Student: The target is a P27 family phage terminase small subunit from Bacillales.

Target sequence: MDEKKIKALKNELLKRTNKKSKVHLEKVDRYINLVEIYYSLDDAIKDYGIMITTINGSQEFTKPNPAIAEKNKINSSLIALGKDLGLDVPMPLVGSNDSKSDLI

Starting nanobody, numbered sequentially: QVQLVESGGGLVQAGGSLRLSCAASGITSRISQQGWYRQAPGKERELVAGILIVLGFTYYADSVKGRFTISRDNAKNTVYLQMNSLKPEDTAVYYCAARLVLLSGLKYWGQGTQVTVSS

Tutor: All structures and outcomes here are computed, not measured.

Student: How does the nanobody fare with R30N, G50A and L52P?

Tutor: R30 in CDR1 forms a salt bridge with target E36. In CDR2, G50 grazes target Y48 and L52 packs against target A44. The mutant is a large predicted loss, with no reliable pose. The missing charge, crowding at position 50 or a proline-distorted backbone could each be responsible.

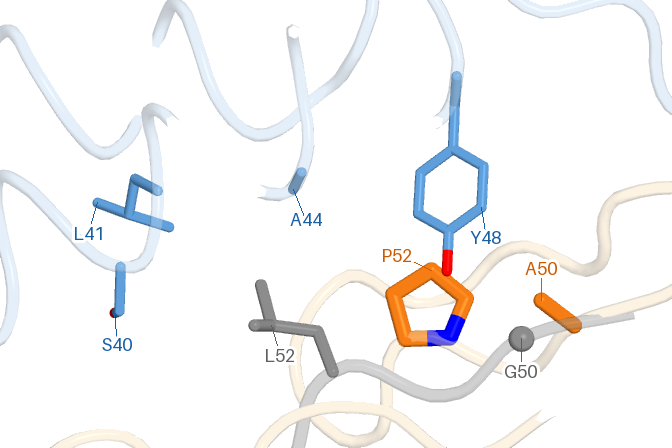
L52P and G50A near target S40, L41, A44 and Y48, with old side chains gray, new ones orange and target residues blue. Only one of the repeated predictions is pictured each time, with dashes for its possible hydrogen bonds; the text follows the consensus of the predictions, so the two can differ.

Student: What about F57H, Y59G and L102F?

Tutor: In CDR2, F57 rests on target P66, A67 and E70, while Y59 lies against target Y48, I52 and N65, hydrogen-bonding to the last. L102 in CDR3 touches target M1, I6 and E36. The combination is predicted to be strongly deleterious, and no convincing complex forms. Removing the tyrosine ring is a plausible cause, though the mutations cannot be separated.

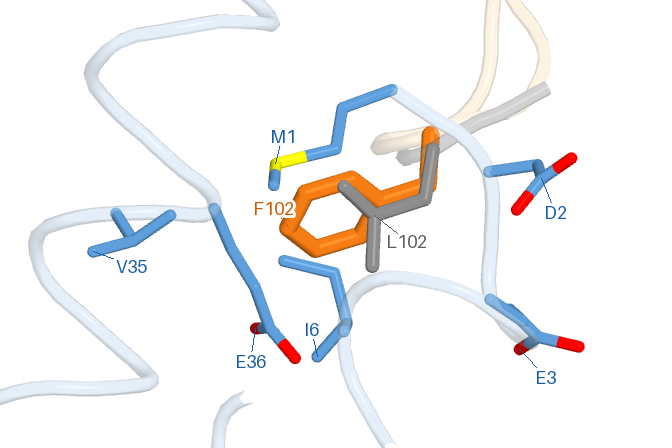
L102F beside target M1, D2, E3, I6, V35 and E36.

Student: And G50L with S104V?

Tutor: G50 only brushes target Y48, as S104 in CDR3 does target M1. This mutant is expected to be a much weaker binder and finds no dependable pose. So faint a contact need not mean spare room: glycine may fit where a side chain cannot.

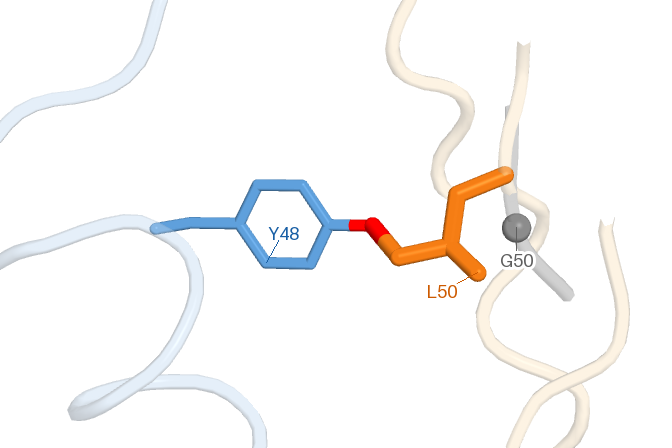
G50L next to target Y48.

Student: Suppose we make R30Y and G50F?

Tutor: These replace the arginine paired with target E36 and the glycine beside target Y48. The predicted loss is large, and the placement is uncertain. Tyrosine cannot supply the charge, and a ring at 50 may be too bulky. The starting design remains the incumbent.

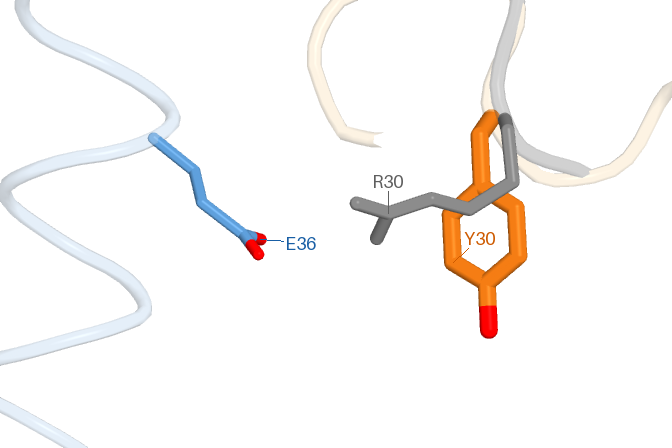
R30Y near target E36, with the mutant laid onto the earlier design's pose.

Student: What do R99K and L103R do?

Tutor: Both are in CDR3. R99 lies against target D43 and D47, forming a salt bridge with D47, while L103 has no lasting contact. The pair gives a predicted gain and becomes the incumbent. K99 keeps the D47 bridge and R103 adds one to target E3, although binder K107 loses its own to D47. Reaching another acidic residue may be what helps.

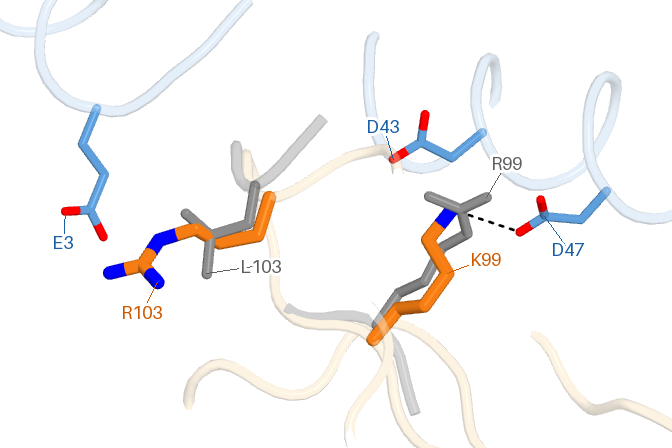
R99K and L103R with target E3, D43 and D47.

Student: On that background, what about L55F and L102F?

Tutor: L55 in CDR2 touches target E70, and L102 now sits against target M1, D2, E3, I6 and E36. The mutant is expected to be a stronger binder, so both mutations are carried forward. F55 adds target I37 and L41. F102 adds target V35 and Y39, plus a backbone hydrogen bond with E3, and binder L52 gains target S40. The rings probably cover nonpolar surface that the leucines leave exposed.

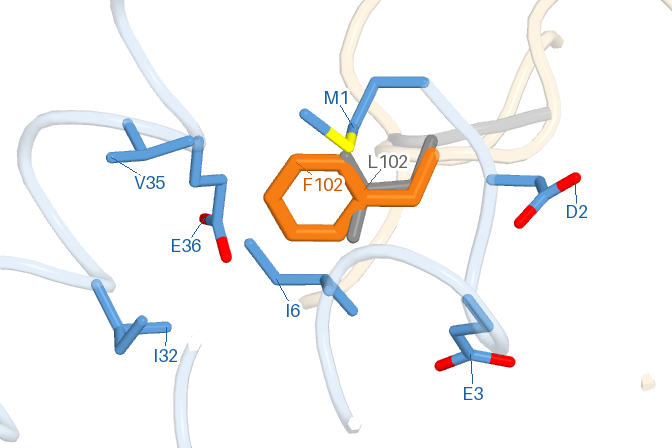
L102F among target M1, D2, E3, I6, I32, V35 and E36.

Student: How about Q33T, F57T and F102L?

Tutor: Q33 in CDR1 hydrogen-bonds to target D47 and Y48 and leans on Y48. F57 covers target P66, A67 and E70, and F102 spans the target's N-terminus and V35, E36 and Y39. Together they bring a large predicted loss. T33 keeps the D47 bond and adds packing on target D43 and A44, but T57 holds only P66, and L102 gives up V35 and the backbone bond. Losing two rings likely outweighs any benefit.

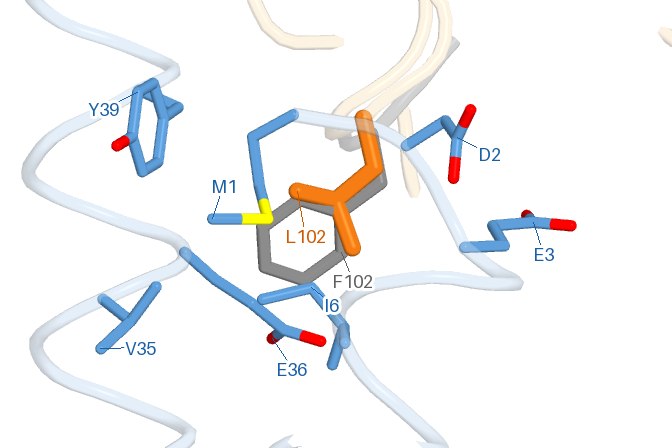
F102L with target M1, D2, E3, I6, V35, E36 and Y39.

Student: And Q33I, L52M and V101H?

Tutor: Q33 bonds to target D47 and Y48, L52 lies on target S40, L41 and A44, and V101 in CDR3 touches target E36. The set is predicted to be deleterious. M52 and H101 keep the same partners, while I33 packs on target D43, A44 and Y48 without hydrogen bonds. That may be the cost, though binder F102 also loses target Y39 and R103 its salt bridge.

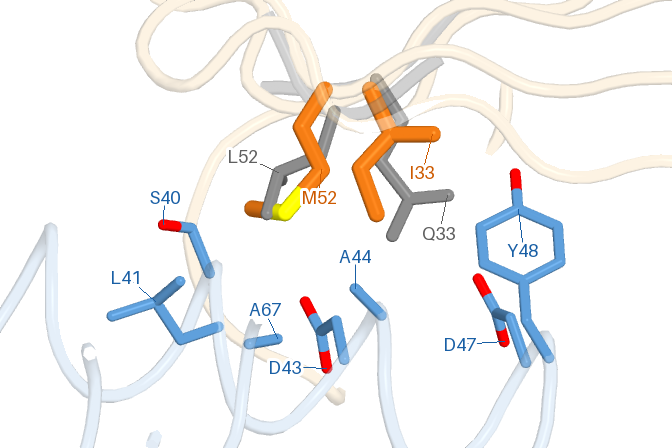
Q33I and L52M near target S40, L41, D43, A44, D47 and Y48.

Student: What happens with F57Y and Y59S?

Tutor: These rings cover neighboring target patches: P66, A67 and E70 for F57, and Y48, I52 and N65 for Y59. A much weaker binder is expected, with no trustworthy pose. Serine is probably too short to replace Y59, although the added hydroxyl at 57 could also matter.

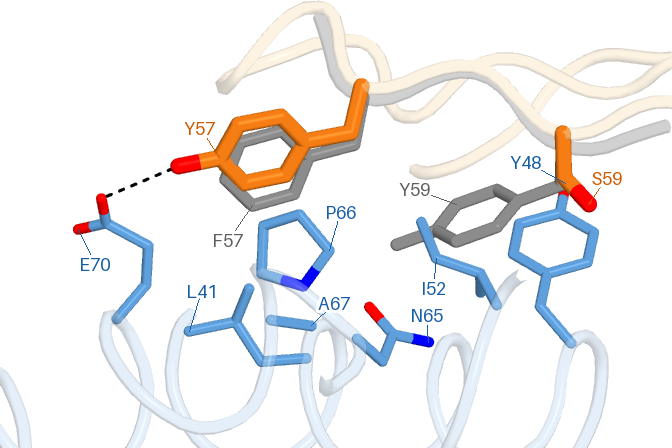
F57Y and Y59S facing target Y48, I52, N65, P66, A67 and E70.

Student: What of F102R with R103P?

Tutor: F102 packs around target I6 and V35, and R103 pairs with target E3. The result is a large predicted loss. R102 leaves the N-terminus for target Y39, S40 and a salt bridge with D43, while P103 merely rests on E3 and E36. Binder L52 and F55 shed contacts too. The new charge pair apparently cannot repay the lost packing and the lost E3 bridge.

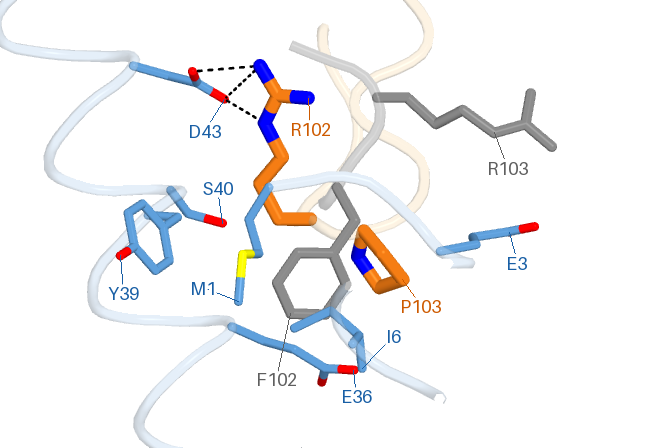
F102R and R103P with target M1, E3, I6, E36, Y39, S40 and D43.

Student: And Q33Y with V101R?

Tutor: Q33 bonds to target D47 and Y48, and V101 sits on target E36. This pair is predicted to be strongly deleterious, leaving no credible complex. Both replacements are larger, so crowding against the target helix is a reasonable guess.

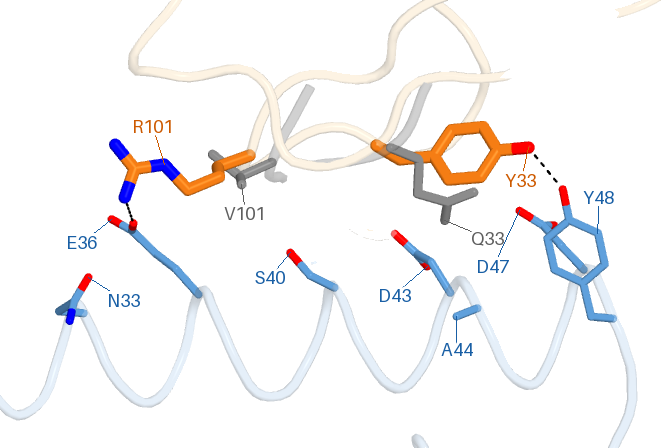
Q33Y and V101R near target E36, S40, D43, A44, D47 and Y48.

Student: How do S32R, K99R and R103F compare with the incumbent?

Tutor: S32 in CDR1 skims target S40, while K99 and R103 pair with target D47 and E3. The mutant is expected to be a weaker binder. R32 packs on S40 and bridges to target E36, but binder R30 loses that partner. R99 and binder K107 both pair with D47, F103 hardly reaches E3, and binder L52 slips off target S40 and L41. R32 seems to replace an existing bridge rather than add one.

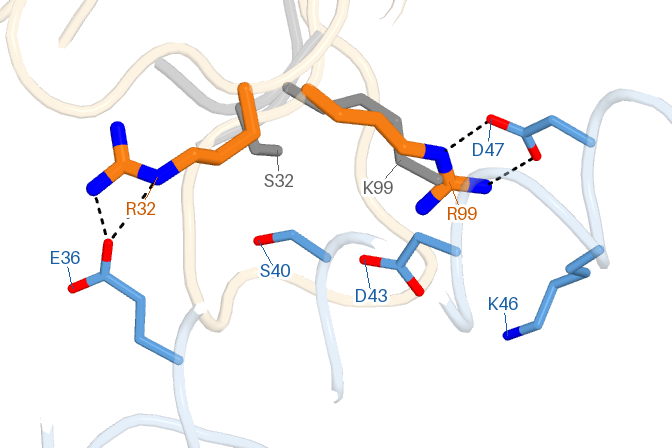
K99R and S32R with target E36, S40, D43, K46 and D47.

Student: What about F57T, R103E and G105D?

Tutor: F57 covers target P66, A67 and E70, R103 pairs with target E3, and G105 in CDR3 has no stable partner. They give a predicted loss. T57 retains only P66, and neither new acid makes a steady contact. Reduced packing and negative charge near an acidic surface may both contribute.

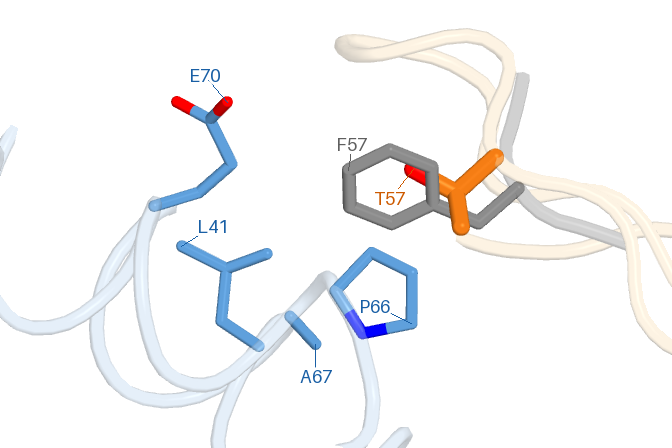
F57T beside target L41, P66, A67 and E70.

Student: And G50F with S104V?

Tutor: G50 is just within reach of target Y48, and S104 of target M1 and D43. The predicted loss is large, without a reliable pose. Every mutant with a side chain at 50 behaves this way, suggesting a lack of space, though each carries another mutation too.

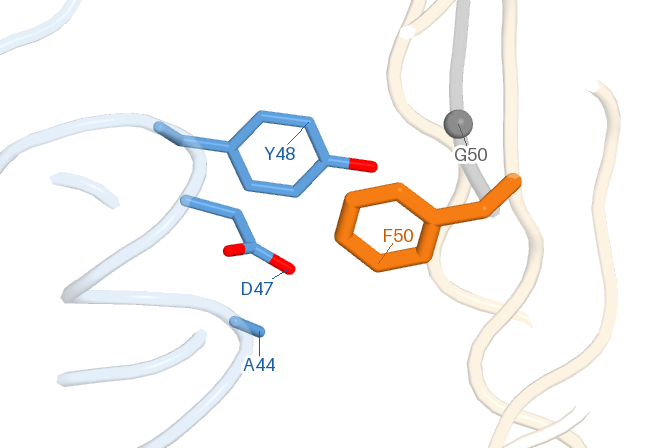
G50F near target A44, D47 and Y48.

Student: What do R30Y and F102L do together?

Tutor: R30 pairs with target E36, which F102 also touches along with the N-terminus, V35 and Y39. They are predicted to be deleterious. Y30 finds no steady partner, and L102 keeps only target D2, I6 and E36. Either loss could explain it. A pose survives here, so R30Y need not abolish one.

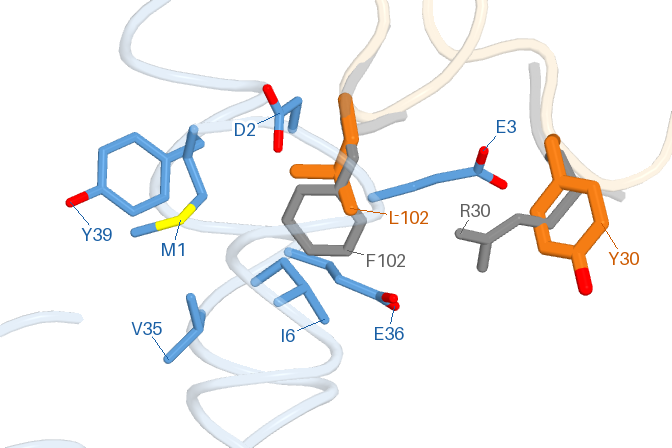
F102L and R30Y with target M1, D2, E3, I6, V35, E36 and Y39.

Student: How about Q33T, I53V and S104D?

Tutor: Q33 bonds to target D47 and Y48, I53 in CDR2 has no lasting contact, and S104 grazes target M1 and D43. This mutant is predicted to be beneficial and becomes the incumbent. T33 packs on target D43, A44 and Y48 and keeps the D47 bond, while binder S32 gains packing on S40 and D43 and a bond to D43. D104 hydrogen-bonds to the M1 backbone despite the nearby negative charge of target D2. V53 stays out of contact, and binder F102 loses target Y39. A closer CDR1 fit and the M1 bonds are both plausible reasons.

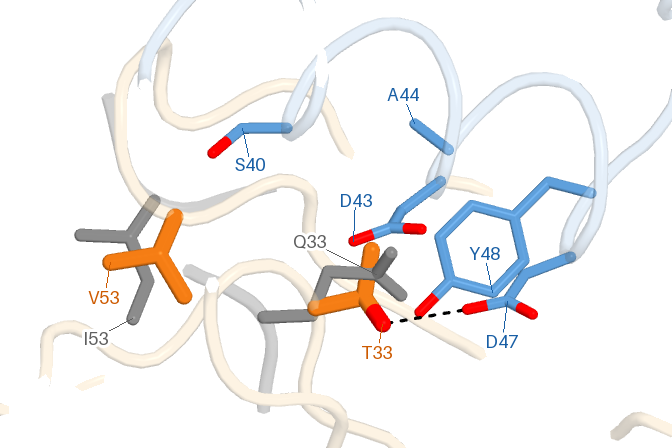
Q33T and I53V near target S40, D43, A44, D47 and Y48.

Student: From there, what about F55W and F102I?

Tutor: F55 lies on target I37, L41 and E70, and F102 on the N-terminus, V35 and E36. A much weaker binder is expected. W55 keeps its partners and adds a hydrogen bond to E70, but I102 touches only target E3, and binder S32 loses its contacts. That points toward position 102, without clearing the tryptophan.

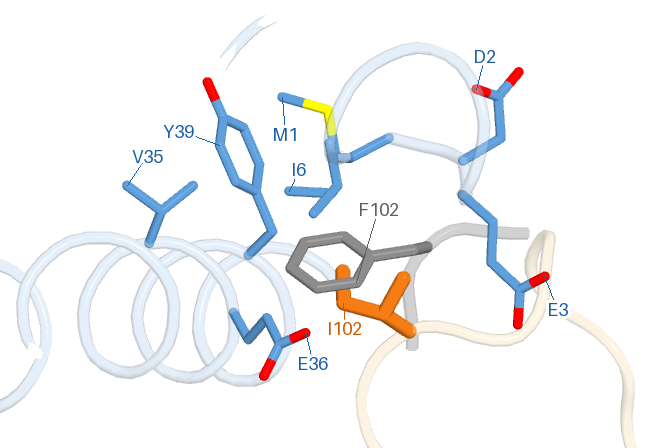
F102I with target M1, D2, E3, I6, V35, E36 and Y39.

Student: And R30N, Y59N and F102N?

Tutor: R30 pairs with target E36, Y59 covers target Y48, I52 and N65, and F102 packs around target I6 and V35. The outcome is a large predicted loss, with no convincing pose. Asparagine likely replaces neither the charge nor the rings.

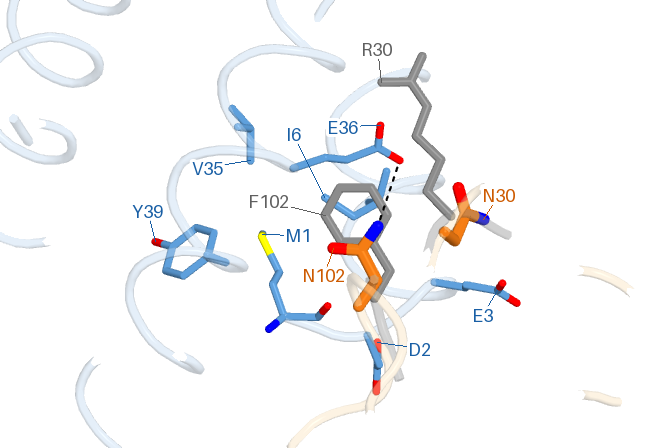
F102N and R30N near target M1, D2, E3, I6, V35, E36 and Y39.

Student: What do Q34N and G105S do?

Tutor: Q34 in CDR1 brushes target Y48, and G105 now brushes target D43. The pair is predicted to be neutral, so the incumbent stays. N34 makes a backbone hydrogen bond with Y48 and S105 bonds to D43, while binder S32 trades packing on D43 for a bond to target S40. The new bonds may do little more than replace bonds to water.

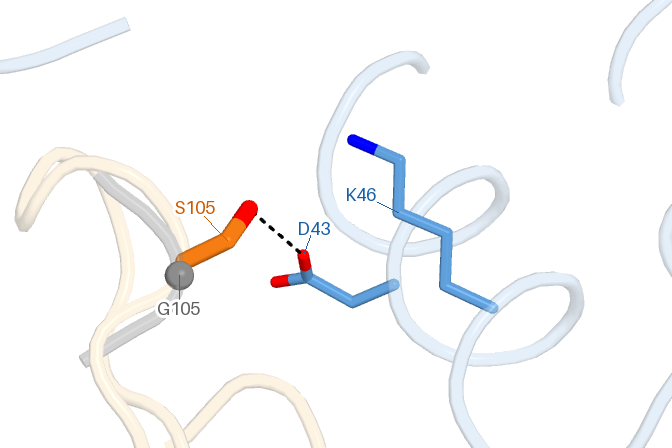
G105S beside target D43 and K46.

Student: Which design is best overall?

Tutor: The incumbent, carrying Q33T, I53V, L55F, R99K, L102F, L103R and S104D, is expected to be a much stronger binder than the start, and its modelled interface is confident.

Final sequence: QVQLVESGGGLVQAGGSLRLSCAASGITSRISTQGWYRQAPGKERELVAGILVVFGFTYYADSVKGRFTISRDNAKNTVYLQMNSLKPEDTAVYYCAAKLVFRDGLKYWGQGTQVTVSS

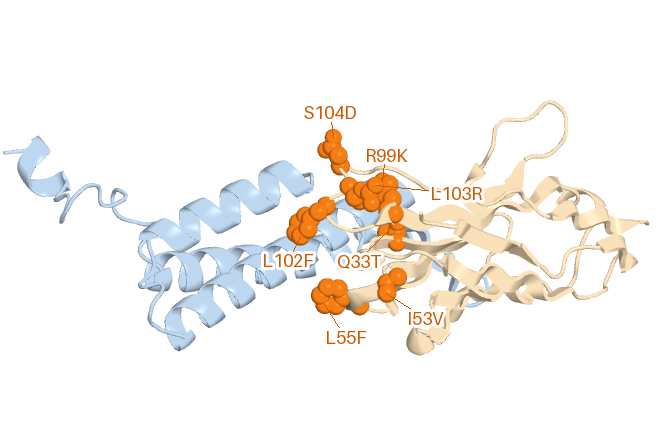
The final complex, with the target pale blue, the binder pale orange and side chains that differ from the start as orange spheres.

Student: So what does this target want from a binder?

Tutor: Mutations always come in groups here, so individual roles are inferred. The predictions favor aromatic rings at four binder positions: F102 against the target's N-terminus, I6 and V35, F55 on I37 and L41, F57 on P66, A67 and E70, and Y59 on Y48, I52 and N65. Between them, binder L52 covers target S40, L41 and A44.

They also favor positive charges facing the target's acidic helix, with binder R30 at E36 and K99 and K107 at D47. R103 arrives with a predicted gain, but its bridge to target E3 is absent from the final model. Small polar side chains suit binder positions 32 and 33, bonding to target D43 and D47, and D104 can hold the M1 backbone.

The predictions disfavor any side chain at binder position 50, giving up the rings at 57, 59 or 102, removing the charge at 30, and probably extra bulk at 33 or 101. A new hydrogen bond or salt bridge brings no predicted gain in these mutants when much of the existing packing is lost with it.